Client: My target is the flagellar protein FlbD: MITLHRLGHTPEPFALNPDLIVTVEAAHDTYVTLSTGVRLSVTETMDEVVAEIRDWRVLILTRALASQPTTVHHL

My starting design is a 79-residue minibinder: SIEKPARRSGSKVEEFRRVVRSPSVDDESLRRHYAIVEAELREEEAMEALGPSPSSRIYISALRAMLKIIEAELRRRAQ

A model of the two together, with the target as the first chain:
Amino acid sequence: MITLHRLGHTPEPFALNPDLIVTVEAAHDTYVTLSTGVRLSVTETMDEVVAEIRDWRVLILTRALASQPTTVHHL
Amino acid sequence: SIEKPARRSGSKVEEFRRVVRSPSVDDESLRRHYAIVEAELREEEAMEALGPSPSSRIYISALRAMLKIIEAELRRRAQ
Repeated sequence: MITLHRLGHTPEPFALNPDLIVTVEAAHDTYVTLSTGVRLSVTETMDEVVAEIRDWRVLILTRALASQPTTVHHL
Repeated sequence: SIEKPARRSGSKVEEFRRVVRSPSVDDESLRRHYAIVEAELREEEAMEALGPSPSSRIYISALRAMLKIIEAELRRRAQ
């Protein structure tokens, strides 16, 4: 999940699964189009959205390398 | 003593570097992970060749950076 902010007077944070993102477009605003057909306007620039997606994918692969050993008290 | 800002935006590559350099990660684990990341890179490059997208290019750039980090650490250990 990455955190983005909805465009508006009071930007509201929301979490998004970046696997749902089909396109990111820089026009007047930044538009994120999802595979569900939903289109979102966000306060982040296209470069900021790109950086969030990169960071998330790196985090997943980092956790895969660090997953040994498993957390002791994790059910 | 100077570290990346606490906000962690753009610091995920530094976190990967720290994990790669951790004494708890042995050479065999690094070589195995190199193969995993390289296979993912090749798959993503093949998909991008069929239809370029911003998210595909972002991921390819991250995978290449991760391969360089693993390679540099293995080279450092072998010196």

How does it sit on the target?

Consultant: It has three helices, and the predictions cannot place it on FlbD with any confidence. Every structure and binding effect here, however plausible, is computed rather than measured.

Client: Is the candidate with M66D, in the binder's third helix, predicted to bind better than the start?

Consultant: No, it is predicted to bind more poorly. A flexible hydrophobic side chain becomes a short acid, but neither version has a reliable pose, so contacts cannot explain the loss.

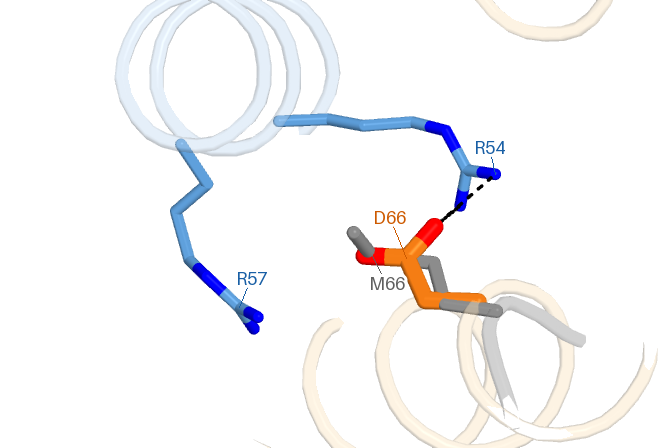
M66D near target R54 and R57, with the old binder laid onto the new pose, the old side chain gray, the new one orange and target residues blue. In every panel, a dashed line is a polar contact in that particular model; the text goes by what most predictions agree on, which may be fewer bonds.

Client: Does F16L, in the first helix, retain less affinity than the start?

Consultant: No, predicted affinity is about the same. This candidate does find a pose, with its leucine against target T62, but the start remains the current lead.

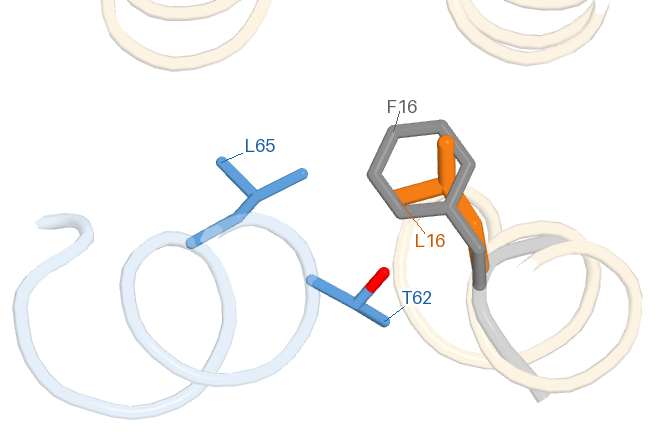
F16L near target T62 and L65, with the old binder laid onto the new pose.

Client: True or false: G10M/A39S, in the first and second helices, would outperform the current lead.

Consultant: False, they are expected to tie. Neither new side chain keeps a steady contact with the target.

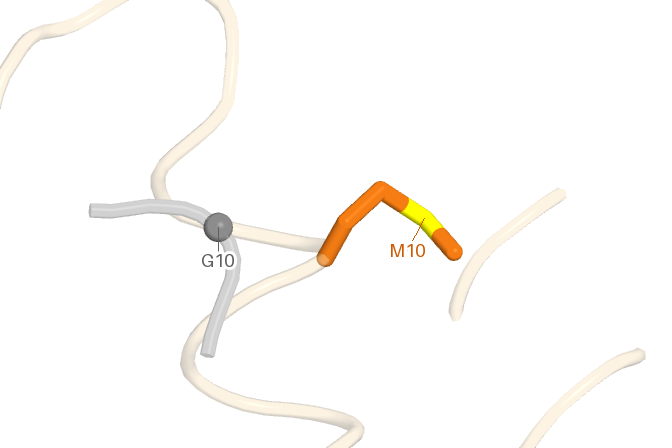
G10M, overlaid in the new pose, with no target residue close enough to draw.

Client: Is V20Y, in the first helix, a gain, a loss or neutral?

Consultant: A predicted loss. Tyrosine is much bulkier than valine, but without a trustworthy pose for either version the cause stays open.

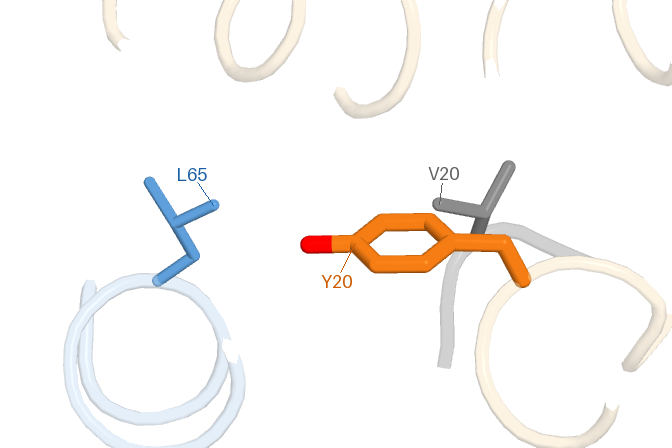
V20Y near target L65.

Client: Does H33I, in the second helix, make a better binder?

Consultant: No, the two are modelled as on par. Trading the polar ring for a branched hydrocarbon leaves the placement unresolved.

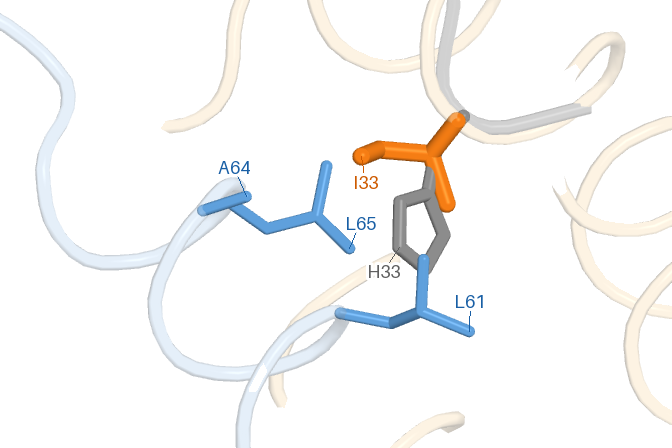
H33I, overlaid in the new pose, near target L61, A64 and L65.

Client: Does S11F, in the first helix, cost affinity?

Consultant: No, computed affinity stays about level. The binder still has no definite pose with the added aromatic ring, and the start remains the current lead.

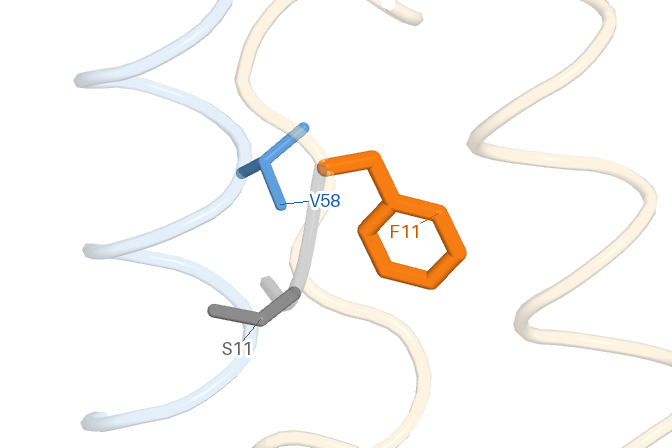
S11F, overlaid in the new pose, near target V58.

Client: True or false: K12R/A62M, in the first and third helices, would outperform the current lead.

Consultant: True, by a large predicted margin, and it becomes the current lead. The binder now has a defined pose. Its R12 forms a salt bridge with target D55 and lies against target V58 and L59, while its M62 also rests on V58. Methionine plausibly reaches hydrophobic surface that alanine cannot, but the replacements arrive together, so neither takes the credit alone.

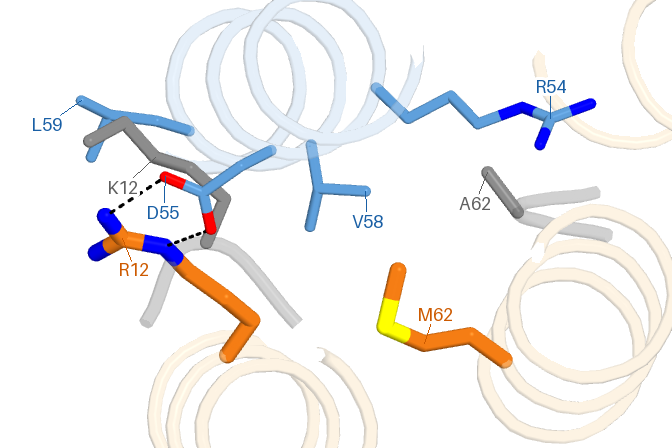
K12R/A62M with target R54, D55, V58 and L59.

Client: How would you label V20Y on this new background: gain, loss or neutral?

Consultant: A large predicted loss. The binder's V20 only grazes target L65, yet with tyrosine the pose becomes uncertain. Since it loses on both backgrounds, I infer there is too little room for the ring, either at the interface or between the binder's helices.

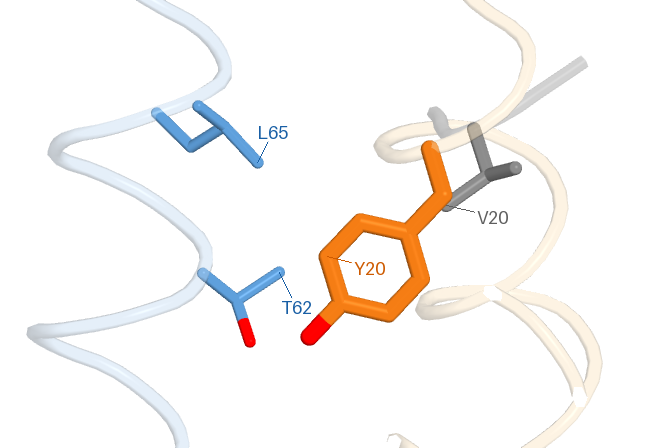
V20Y near target T62 and L65.

Client: Is the R12L candidate a better binder than the current lead?

Consultant: Yes, it is predicted to be better, and it is carried forward. Leucine keeps contact with target D55 but gives up the salt bridge and the packing against target V58 and L59. Binder E15 also leaves target T62. Those losses do not explain a gain; perhaps an uncharged side chain that favors helices simply suits this site.

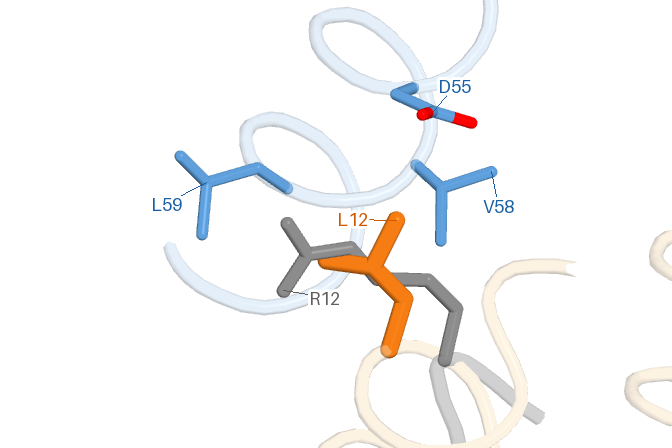
R12L with target D55, V58 and L59.

Client: Does V25A/I36V, in the first loop and second helix, retain less affinity?

Consultant: Yes, far less is predicted. In the current lead, V25 sits against target L65 and I36 brushes target L61. With both shortened, the binder has no dependable pose. Thinner hydrophobic packing is a likely cause, though I cannot apportion it.

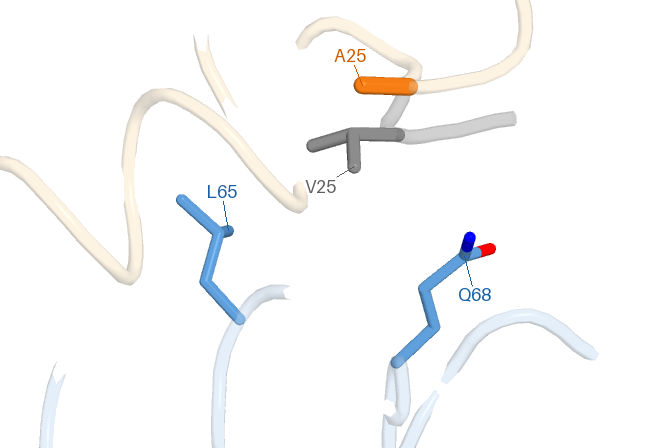
V25A near target L65 and Q68, with the variant laid onto the earlier pose.

Client: True or false: S24I/E44I, in that same loop and helix, would outperform the current lead.

Consultant: False, it is expected to underperform. Position 24 keeps its backbone hydrogen bond to target Q68, but position 44 trades a salt bridge with target R54 for a glancing contact with target R57. Binder S55 also loses its hydrogen bond to R54. New packing, from binder I58 and M62 on R54 and binder Y59 on R57, apparently does not compensate.

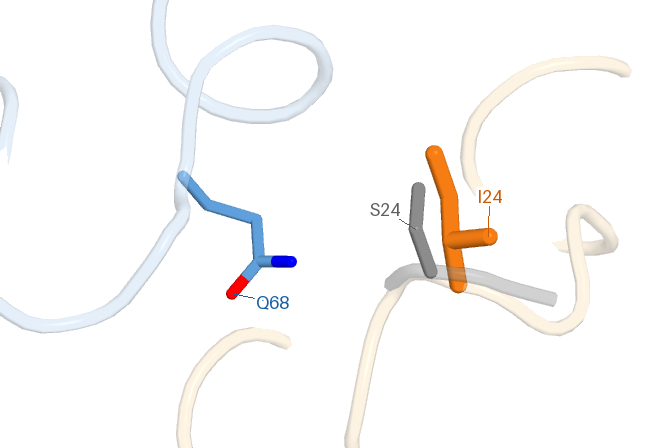
S24I beside target Q68.

Client: Is E44P alone a gain, a loss or neutral?

Consultant: A predicted loss. Proline makes no lasting target contact, and target R54 again loses both the salt bridge and the hydrogen bond from binder S55. Proline may also distort the helix, but the missing acid is common to both candidates at 44, suggesting that the charge pair matters.

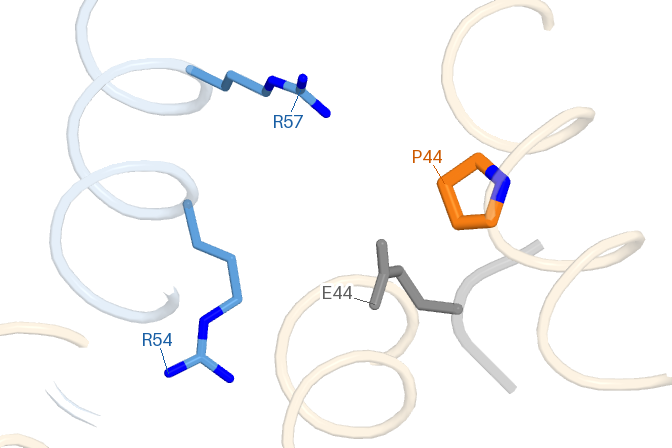
E44P near target R54 and R57.

Client: Does L12I/L30V, in the first and second helices, make a better binder?

Consultant: No, a poorer one in the predictions. Binder I12 touches target V58 and L59 as well as D55, and binder H33 and I36 gain packing on target L61. However, the shorter V30 hardly reaches target L65, where leucine sits firmly. That gap could be responsible, as could placing two beta-branched residues in helices.

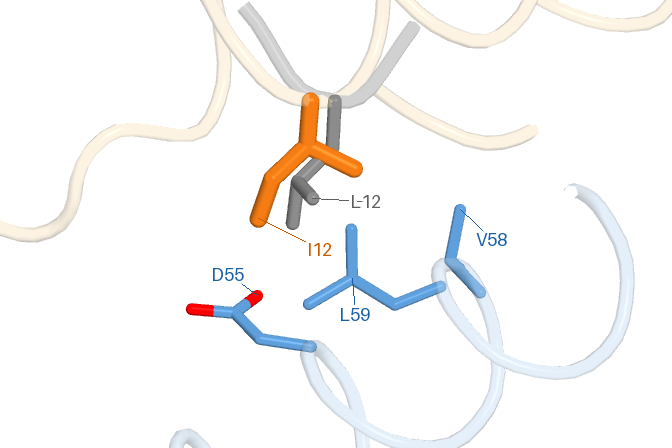
L12I with target D55, V58 and L59.

Client: Does I58R, in the third helix, retain less affinity than the current lead?

Consultant: No, it is predicted to hold more, and it becomes the current lead. Isoleucine has no stable target partner, whereas arginine forms a salt bridge with target D55. Binder P54 also settles against target D47, although binder S55 loses its hydrogen bond to target R54. The likely benefit is a long, positive side chain reaching an acid that position 12 no longer pairs with.

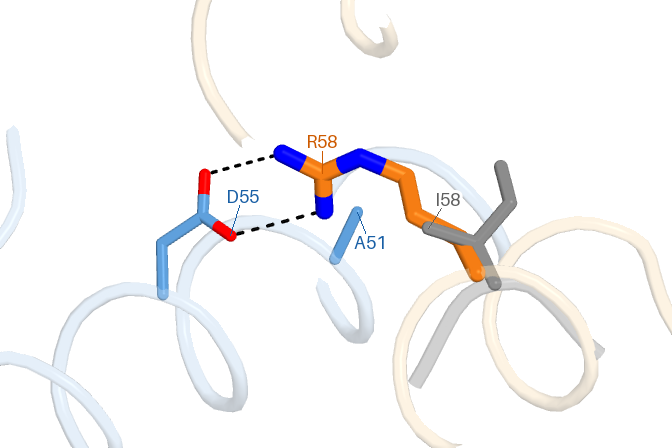
I58R with target A51 and D55.

Client: True or false: L12K, restoring the starting residue, would outperform the current lead.

Consultant: False, it is predicted to underperform. Like leucine, lysine lies against target D55 without forming a salt bridge. Binder S24 gains a backbone hydrogen bond to target Q68 and binder E40 gains packing on target R57, so the contacts do not account for the drop. Still, leucine now comes out ahead of both lysine and arginine here.

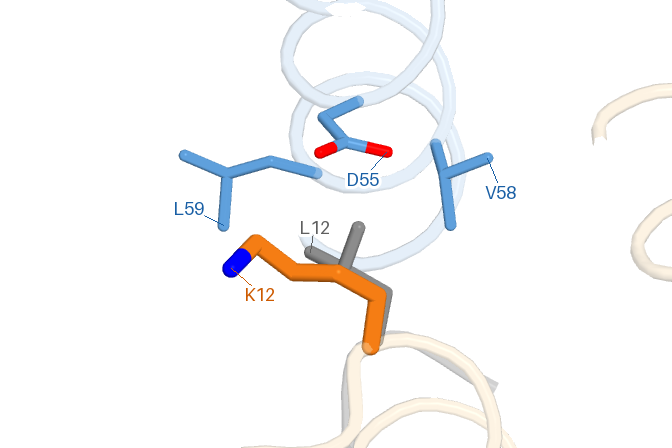
L12K with target D55, V58 and L59.

Client: Is S29A, in the second helix, a gain, a loss or neutral?

Consultant: Neutral, as modelled. Alanine rests against target Q68 just as serine does, so the hydroxyl seems dispensable. The current lead stays unchanged.

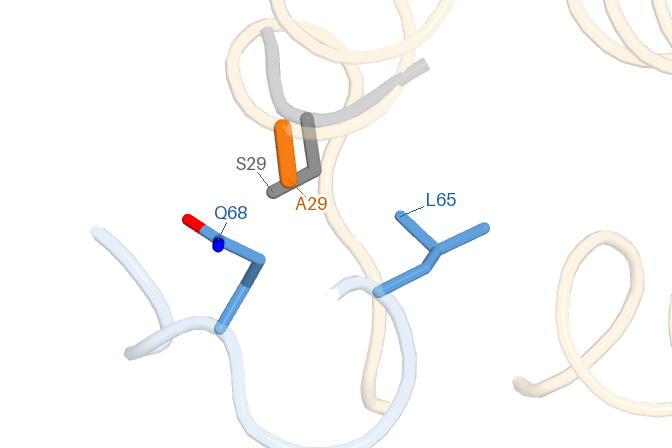
S29A near target L65 and Q68.

Client: Is S29A/A35G, both in that helix, a better binder?

Consultant: No, it is predicted to be on par. Binder A29 now only skims target L65 and Q68, and position 35 has no consistent target contact as either alanine or glycine. Neither replacement is kept.

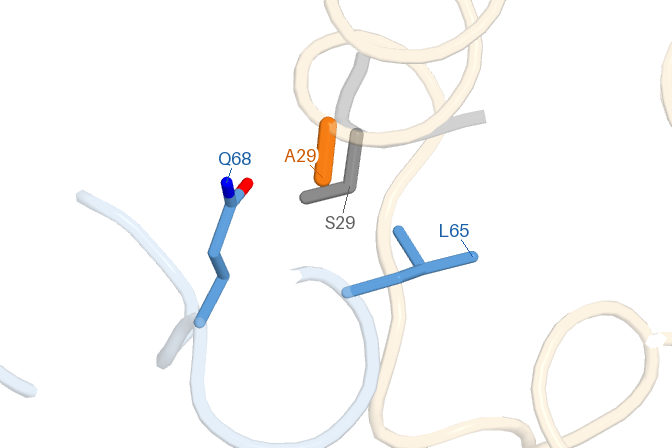
S29A from the paired candidate, near target L65 and Q68.

Client: Does S55E, in the third helix, retain less affinity?

Consultant: No, expected affinity is about the same. Serine hydrogen-bonds to target D47 through both backbone and side chain, and fits against target V50 and A51. Glutamate keeps only A51 of these but adds a salt bridge with target R54. Binder R8 gains packing on target D55, while binder P54 and Y59 lose theirs on target D47 and V58, respectively. The exchanges appear to cancel, and serine stays.

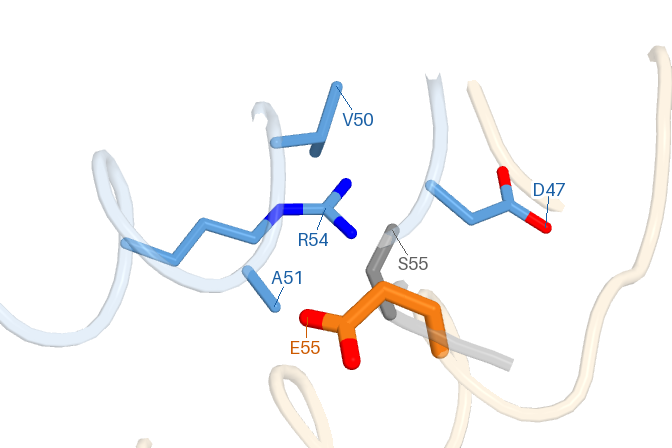
S55E with target D47, V50, A51 and R54.

Client: True or false: H33F, in the second helix, would outperform the current lead.

Consultant: False, the prediction is a tie. Histidine hydrogen-bonds to the backbone of target L61 and lies against target A64 and L65. Phenylalanine contacts all three plus target Q68, but cannot make that bond, and binder M66 loses contact with target L61. Broader packing seems to balance those losses, so histidine stays.

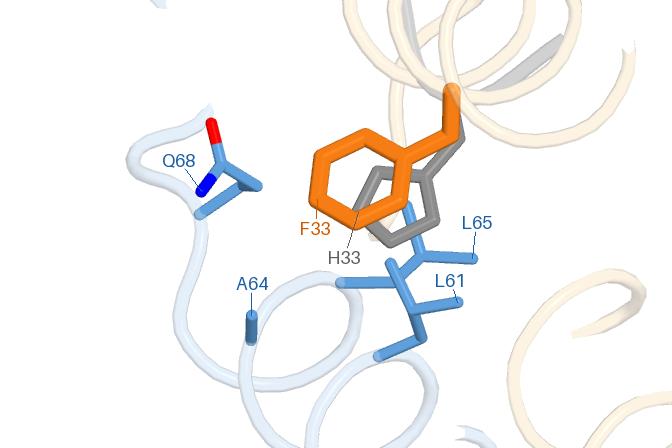
H33F with target L61, A64, L65 and Q68.

Client: Which design comes out best overall?

Consultant: The one carrying K12L/I58R/A62M relative to the start. It is predicted to bind far better, with a confidently modelled interface.

Its sequence is: SIEKPARRSGSLVEEFRRVVRSPSVDDESLRRHYAIVEAELREEEAMEALGPSPSSRRYISMLRAMLKIIEAELRRRAQ

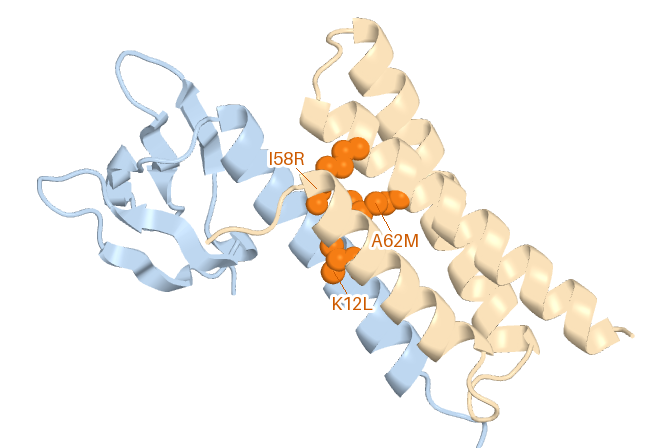
The final complex, with the target pale blue, the binder pale orange and side chains that differ from the start as orange spheres.

Client: What does this target want from a binder?

Consultant: The predictions favor hydrophobic cover along the target helix bearing V58, L61, T62 and L65. Binder Y59, M62 and M66 gather around V58, with M66 also reaching L61. Binder F16 and V19 cover T62 and L65, joined on L65 by binder V25, L30 and a ring at 33, either histidine or phenylalanine.

They also favor complementary charges beside that strip: binder R58 with target D55, binder R8 with target E52 and D55, and binder E40 and E44 with target R57 and R54. Of these, only 58 and 44 are probed by replacements. At the ends, binder S55 and R32 hydrogen-bond to target D47 and Q68, though glutamate serves about as well at 55.

At binder position 12, the predictions prefer leucine to a positive residue, despite the nearby acid. They argue against tyrosine at 20, aspartate at 66 and removing the acid at 44. They also caution against shortening the hydrophobic side chains at 25, 30 and 36, although that evidence comes only from paired replacements.